# Side-chain changes in an antibody Fv against COA8

The target is human cytochrome c oxidase assembly factor 8 (COA8): APERGAERRDTAPSGVSRFCPPRKSCHDWIGPPDKYSNLRPVHFYIPENESPLEQKLRKLRQETQEWNQQFWANQNLTFSKEKEEFIHSRLKTKGLGLRTESGQKATLNAEEMADFYKEFLSKNFQKHMYYNRDWYKRNFAITFFMGKVALERIWNKLKQKQKKRSN

The starting Fv, with heavy (HC) and light (LC) chains each numbered sequentially: VH: EVQLVESGGGLVQPGRSLRLSCAASGFTFWSYGMNWVRQAPGKGLEWVSYISGSGGSESYADSVQGRFTISRDNGKNSLYLQMNSLRAEDTALYFCAKDFEYGSYSFDYWGQGTMVTVSS VL: QSELTQPRSVSGSPGQSVTISCTGTSSNIGADLDVHWYQQHPGKAPKLLISDNSNRPSGVPDRFSGSKSGNTASLTISGLQAEDEADYYCQSFDDSLWAYVFGTGTDVTVL

A model of the two together, with the target as the first chain:
């Protein structure tokens, strides 16, 4: 896509300008959907004079993104794999082939598939409950550090204005 | 109950390799960063390595950079430390430790450690 | 080799207060990076006592308290008890080394 001037950092050393944060924009970038998780990665801006607190926030946001992408990529693969296995098992029990006479994948009707969806949701309920808990914990921490960074930036601006006035 | 059980320690000659393992249970292993911390006999604690929950971010103490590799298998709830080119100063009890809270960089649960002795 | 400096030993009588200092540099504690404290009994794994300068994790008695000012953090044990006899370590992150650093450790003796 045109807006995808380049992948951040990982492609910059080759001299490729297509991954080049706009000089007039000091904002994080959102990339295309990840193939496996279907989530859009955020390409984080790294300022030249990043404070230790700003580095901590950026690291936490990066690690949270990676964590979230891994969870959904894994869940999507598991869902697809178990769905196919369930369909295959039920077709085999009915004495049917895996494909129709037209060559399309054989499927089960909605009533038959309801058993799969119920089993999958029940089996994964606890995992999703822990994911939601950890997601909220991560977002609370991120919000907390965003607040601390904002206060640090306001304080630094006030110090600069004080210095200018005293001169 | 959170449990961390290290294994793979032993006596090895300098220049050889060992691989340590840490089996984790009682928490959502894939959600938390993990660390290796070592303690030489009669000495204090020394941080060795970190890996993020997803495994996408790693870091190492200068003393082991280039020789040790941290890794994890979130499907097996296991943390690993591959130790190459071992030296006498690597002799220590090696702990695996779980990150406490996101952004804290403190370690709330530790295993009992596995002993690595590097001696001729 | 960047280590946080602690006194080698500290002692006190039961019921008294002891304070353990942890002194760092401008690249760790002095860079407003948080300090954490651990207790280690002989032959045992460390236990987290204080996180983020002053936060007590669940299950840690309120007689343990932490504070930080400038390049120095302090752990205070009020109402010293026999089970508090152990080694204590501080820990922070060093922005220059990009590494976690531990203190040299303090042996607390209950007289």
């Amino acid at each position: 896509a045109p807006e995808r001037g380049a992948e951040r950092r990982d492609t910059a050393p080759s001299g490729v300008s297509r991954f080049c944060p706009p000089r007039k924009s000091c904002h994080d970038w959102i990339g295309p959907p990840d193939k496996y998780s279907n989530l859009r990665p955020v390409h984080f801006y790294i300022p030249e004079n990043e404070s230790p607190l700003e580095q901590k926030l950026r690291k936490l946001r990066q690690e949270t993104q990676e964590w979230n992408q891994q969870f959904w990529a894994n869940q999507n693969l598991t869902f697809s794999k178990e769905k196919e296995e369930f369909i295959h098992s039920r077709l085999k029990t009915k004495g049917l082939g895996l494909r129709t006479e037209s060559g399309q994948k054989a499927t089960l009707n909605a009533e038959e598939m309801a058993d799969f969806y119920k089993e999958f949701l029940s089996k994964n309920f606890q995992k999703h409950m822990y994911y939601n808990r950890d997601w909220y914990k991560r977002n609370f921490a991120i919000t907390f550090f965003m607040g601390k960074v904002a206060l640090e930036r306001i304080w630094n601006k006030l110090k600069q204005k004080q210095k200018k006035r005293s001169n | 109950e959170v449990q961390l059980v290290e294994s793979g320690g032993g006596l090895v000659q300098p220049g050889r390799s060992l691989r340590l393992s840490c089996a984790a249970s009682g928490f959502t292993f894939w959600s938390y960063g993990m660390n290796w911390v070592r303690q030489a006999p009669g000495k204090g604690l020394e941080w060795v390595s970190y890996i993020s929950g997803s495994g996408g971010s790693e870091s190492y103490a200068d003393s082991v950079q280039g020789r040790f590799t941290i890794s994890r298998d979130n499907g097996k709830n296991s943390l690993y430390l591959q130790m190459n080119s071992l030296r006498a100063e690597d002799t220590a009890l090696y702990f695996c430790a779980k990150d406490f809270e996101y952004g804290s960089y403190s370690f709330d649960y530790w295993g009992q450690g596995t002993m690595v002795t590097v001696s001729s | 080799q960047s280590e946080l400096t602690q006194p080698r030993s500290v002692s006190g009588s039961p019921g008294q207060s002891v304070t353990i200092s942890c002194t760092g540099t401008s690249s760790n504690i002095g860079a407003d990076l948080d300090v954490h404290w651990y207790q280690q009994h002989p032959g045992k794994a460390p236990k987290l006592l204080i996180s983020d300068n002053s936060n007590r994790p669940s299950g840690v008695p309120d007689r343990f308290s932490g504070s930080k000012s400038g390049n120095t953090a302090s752990l205070t044990i009020s109402g010293l008890q026999a089970e508090d006899e152990a080694d204590y370590y501080c820990q922070s992150f060093d922005d220059s080394l990009w590494a976690y650093v531990f203190g040299t450790g303090t042996d607390v003796t209950v007289l």

All structures and binding outcomes here are computed predictions rather than measurements.

## Candidate 1: HC Y32E

HC Y32, in CDR-H1, hydrogen bonds to target K137. Changing it to glutamate likely makes the Fv a far looser binder than the parent sequence, which we keep.

No reliable pose emerges. Glutamate could pair with lysine in principle, but it may lack the reach of tyrosine, or the ring may support the loop.

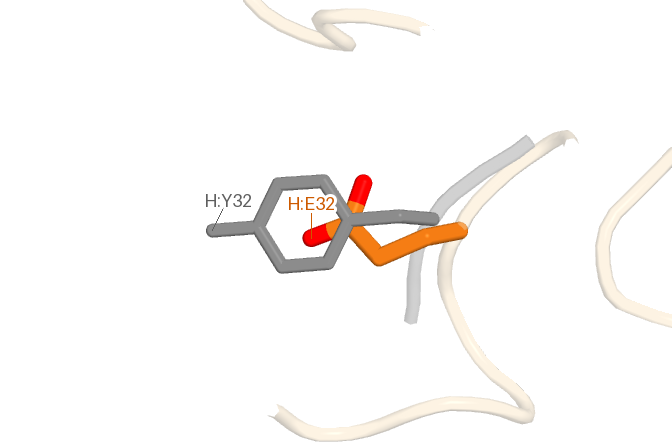
HC Y32E with the old binder superposed on the new pose, old side chain gray and new orange; target residues, blue in these close-ups, are too distant to draw. Only one of the repeated predictions is pictured each time, with dashes for its possible hydrogen bonds; the text goes by what most predictions agree on, which may be fewer bonds.

## Candidate 2: HC T28N

HC T28 rests against target Y130 and hydrogen bonds to target R133 and D134. The prediction for the asparagine variant is that it binds worse, so threonine stays.

The Fv cannot be placed with confidence. Asparagine also offers hydrogen bonds, so I suspect that threonine's compact, branched shape matters here.

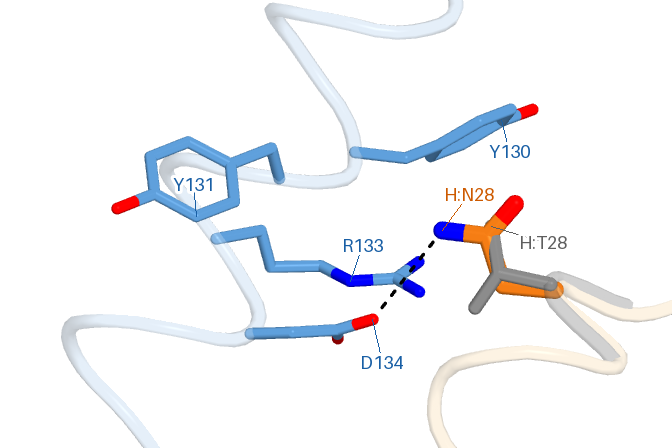
HC T28N with target Y130, Y131, R133 and D134.

## Candidate 3: HC G53S

HC G53, in CDR-H2, only grazes target Q70. With serine here, the Fv should bind more avidly than the parent sequence, and we carry the change forward.

HC S53 hydrogen bonds to target R138, which HC S31 and HC Y102 already engage. A small polar side chain seems to complete the site around that arginine without crowding it.

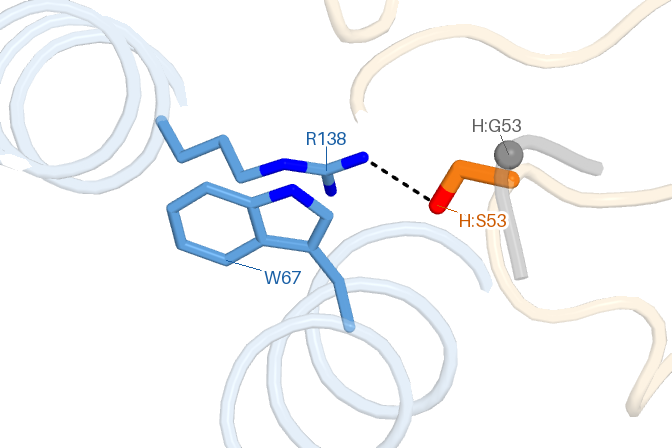
HC G53S with target W67 and R138.

## Candidate 4: HC E101N

HC E101, in CDR-H3, has no persistent contact with the target. The asparagine variant's affinity probably sinks far below that of the parent sequence, so glutamate remains.

The pose is uncertain, and direct contacts don't explain the loss. The carboxylate might organize the loop or complement the target's positive charge from a distance.

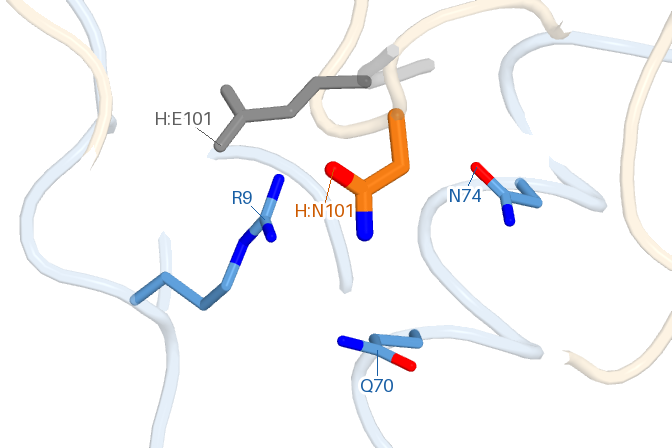
HC E101N, old binder superposed on the new pose, with target R9, Q70 and N74.

## Candidate 5: HC S57Y + LC F93W

HC S57 brushes target E63 and E66, while LC F93, in CDR-L3, makes no lasting target contact. Together these changes likely give a much looser binder than the parent sequence, and neither is kept.

There is no dependable pose to inspect. Both side chains grow, making crowding plausible, but either could be responsible.

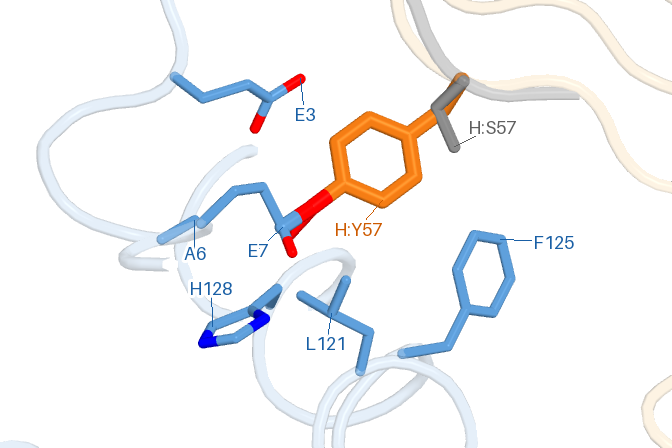
HC S57Y, old binder superposed on the new pose, with target E3, A6, E7, L121, F125 and H128.

## Candidate 6: HC S52N + HC G103W + LC L33I

HC S52 lies against target E63, the HC G103 backbone hydrogen bonds to target K56, and LC L33 touches target P52. Here the modelled result is worse binding, so the parent sequence stands.

Locally, things look attractive: HC N52 hydrogen bonds to target E63 and E66, HC W103 keeps its backbone bond and reaches target A141 and F145, and LC I33 still meets the proline.

But the pose shifts. Contacts appear with target P2, R8 and K127, while HC T28 loses its bond to target R133, and HC W30 and S31 lose their packing against target Y131 and D134, respectively. The disturbance to CDR-H1 may outweigh the gains.

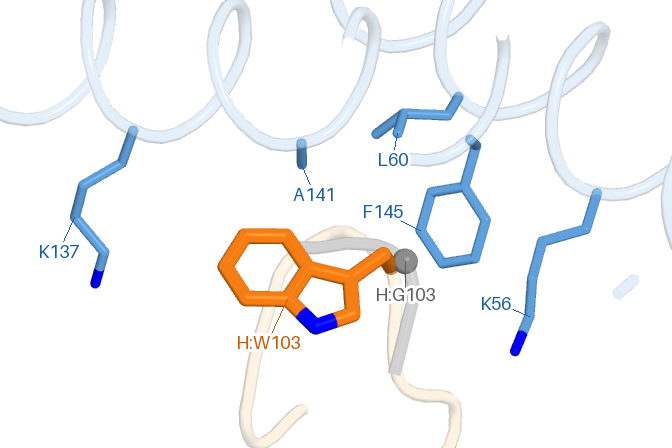
HC G103W with target K56, L60, K137, A141 and F145.

## Candidate 7: LC D32G + LC F93Y + LC D95S

Of these three residues, only LC D95 consistently touches the target, at P52. This Fv should bind more avidly than the parent sequence, and all three changes go forward.

LC Y93 hydrogen bonds to target Q55, LC S95 retains the proline contact, and LC G32 remains unengaged. The added hydroxyl may help, as may shedding two carboxylates that are costly to desolvate, but the contributions cannot be separated.

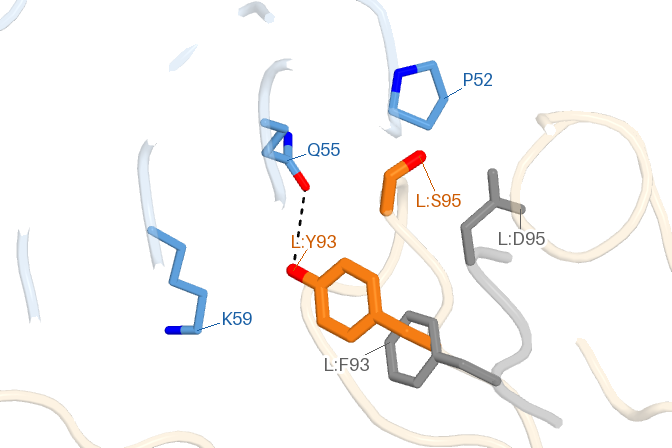
LC D95S + LC F93Y with target P52, Q55 and K59.

## Candidate 8: HC S57H + LC Y93F + LC S95D

HC S57 skims target K59, E63 and E66, LC Y93 bonds to target Q55, and LC S95 sits against target P52. This variant's affinity probably falls far below that of the parent sequence, and we set it aside.

No trustworthy pose results. Phenylalanine cannot make tyrosine's hydroxyl bond, aspartate restores a charge beside the proline, and histidine may crowd the helix. Any of these could contribute.

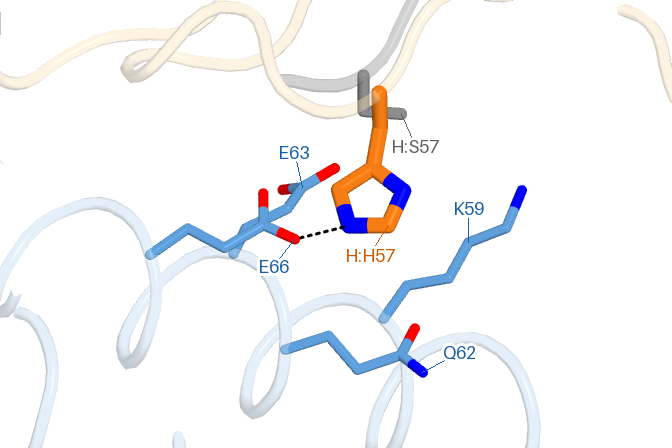
HC S57H with target K59, Q62, E63 and E66.

## Candidate 9: HC E58Y

HC E58 makes only glancing contact with target R8. Tyrosine likely leaves the binder neither tighter nor looser than the parent sequence, so we retain glutamate.

HC Y58 lies against target G5 and A6 and hydrogen bonds to the latter's backbone. Elsewhere, the HC G56 backbone bonds to target R9 and LC Y93 meets target K56 and K59, but LC L33 leaves target P52. Either these effects cancel, or contacts with the target's N-terminal stretch are worth little.

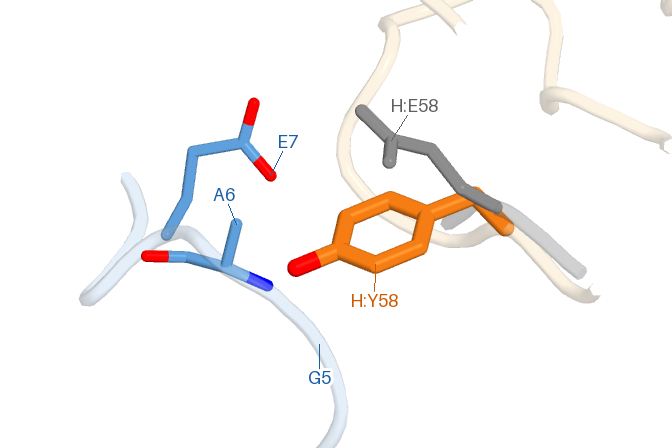
HC E58Y with target G5, A6 and E7.

## Candidate 10: HC G103A + LC Y93F + LC S95D

HC G103 bonds through its backbone to target K56, while LC Y93 and S95 contact target Q55 and P52, respectively. The computed verdict is that this variant binds far worse, and the parent sequence is unchanged.

Its pose is unresolved. Alanine might restrict the CDR-H3 backbone, but candidate 8 shares both LC reversions, so they are at least as suspect.

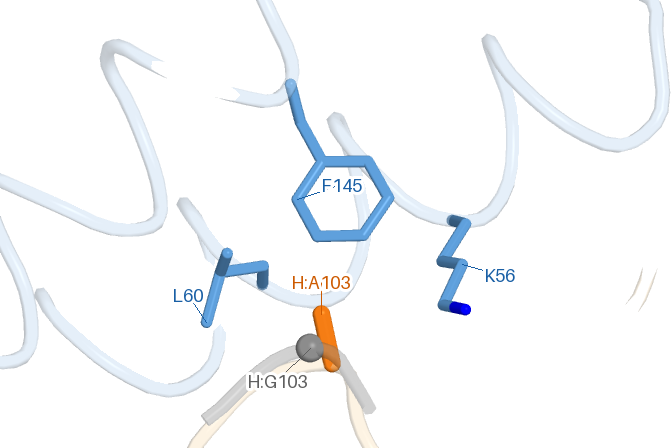
HC G103A with target K56, L60 and F145.

## Candidate 11: HC Y102K + LC S95Q

HC Y102 packs against target K137 and R138, and LC S95 against target P52. With both changes, the Fv should bind much less avidly than the parent sequence, so we take neither.

The new contacts cannot be read reliably. Replacing a ring with a positive charge beside two basic residues is the likelier problem, though glutamine is not tested alone.

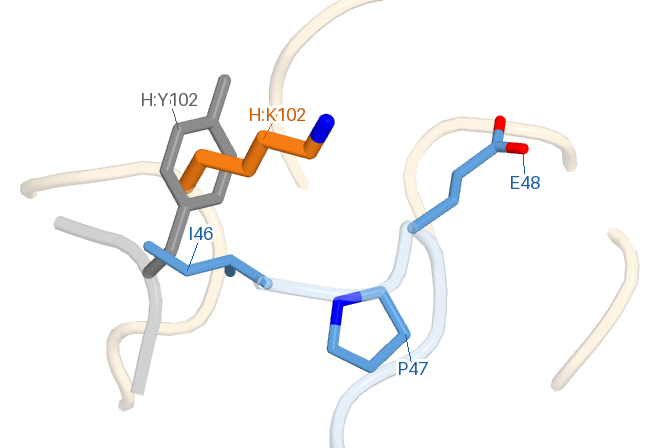
HC Y102K, old binder superposed on the new pose, with target I46, P47 and E48.

## Candidate 12: LC S95Y

LC S95 offers target P52 only a small surface. The tyrosine variant's affinity probably rises above that of the parent sequence, and we adopt it.

LC Y95 still packs against the proline, and HC Y50 gains packing against target K59. LC A31 loses its contact with target P52, and LC Y93 its bond to target Q55, so that bond appears dispensable here. Aromatic rings pair well with proline, which plausibly explains the gain.

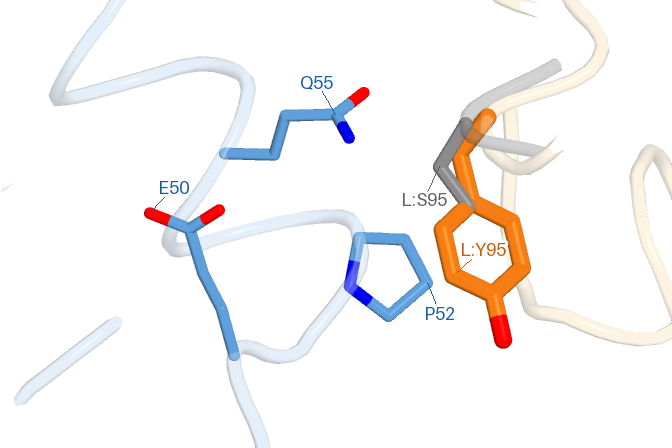
LC S95Y with target E50, P52 and Q55.

## Candidate 13: HC S57R + HC Y102D

HC S57 lightly touches target E63 and E66, and HC Y102 leans on target K137 and R138. These changes likely make a far looser binder than the parent sequence, and both are dropped.

Although the charges look complementary, no convincing pose forms. Taken with candidate 11, this suggests that neither charge replaces the ring at HC 102. However, every candidate that enlarges HC S57 also fares badly, always alongside other changes.

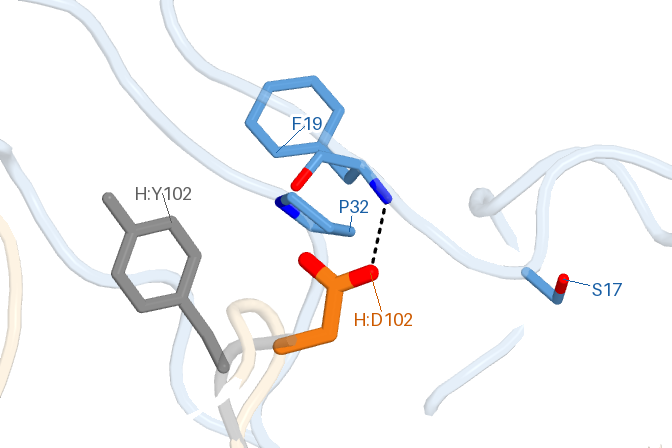
HC Y102D, old binder superposed on the new pose, with target S17, F19 and P32.

## Candidate 14: HC S53F

HC S53 hydrogen bonds to target R138. For the phenylalanine variant, the prediction is far worse binding, so serine stays.

The placement is again uncertain. Phenylalanine lacks the hydroxyl, but so does glycine, which supports a defined interface in the starting Fv. Excess bulk therefore probably adds to the damage.

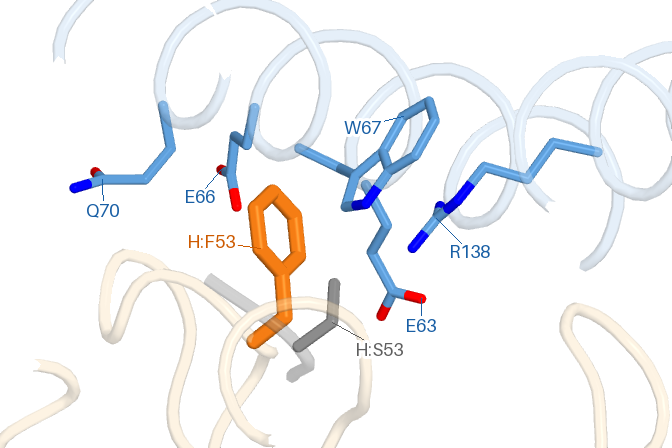
HC S53F with target E63, E66, W67, Q70 and R138.

## What COA8 wants from a binder

The best design carries HC G53S + LC D32G + LC F93Y + LC D95Y. Its interface is confidently modelled, and it is predicted to bind far better than the starting Fv.

Its sequence: VH: EVQLVESGGGLVQPGRSLRLSCAASGFTFWSYGMNWVRQAPGKGLEWVSYISSSGGSESYADSVQGRFTISRDNGKNSLYLQMNSLRAEDTALYFCAKDFEYGSYSFDYWGQGTMVTVSS VL: QSELTQPRSVSGSPGQSVTISCTGTSSNIGAGLDVHWYQQHPGKAPKLLISDNSNRPSGVPDRFSGSKSGNTASLTISGLQAEDEADYYCQSYDYSLWAYVFGTGTDVTVL

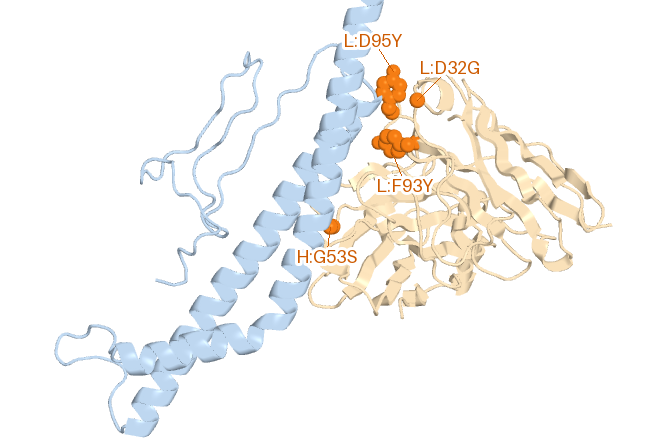
The final complex, target pale blue and binder pale orange, with side chains that differ from the start as orange spheres.

The predictions favor aromatic packing against the target's helices: HC W30 on target W67, F71 and Y131; HC Y102 on target K137 and R138; HC Y50 on target K59 and E63; and HC Y105 on target K56 and K59. LC Y95 and L33 cover target P52, while LC W98 meets target Q55.

Between these, they favor small hydroxyl-bearing residues. HC T28, S31, S53 and S54 together hydrogen bond to target E66, W67, Q70, R133, D134 and R138. Framework HC N74 also bonds to target Q70, and target K56 takes a salt bridge from LC D34 and a backbone bond from HC G103.

They also favor keeping HC Y32 and E101, although neither is a prominent contact in the final complex. They argue against bulk at HC 53 and, less certainly, against bulk at HC 57, charge at HC 102, or extra contacts won at the expense of CDR-H1.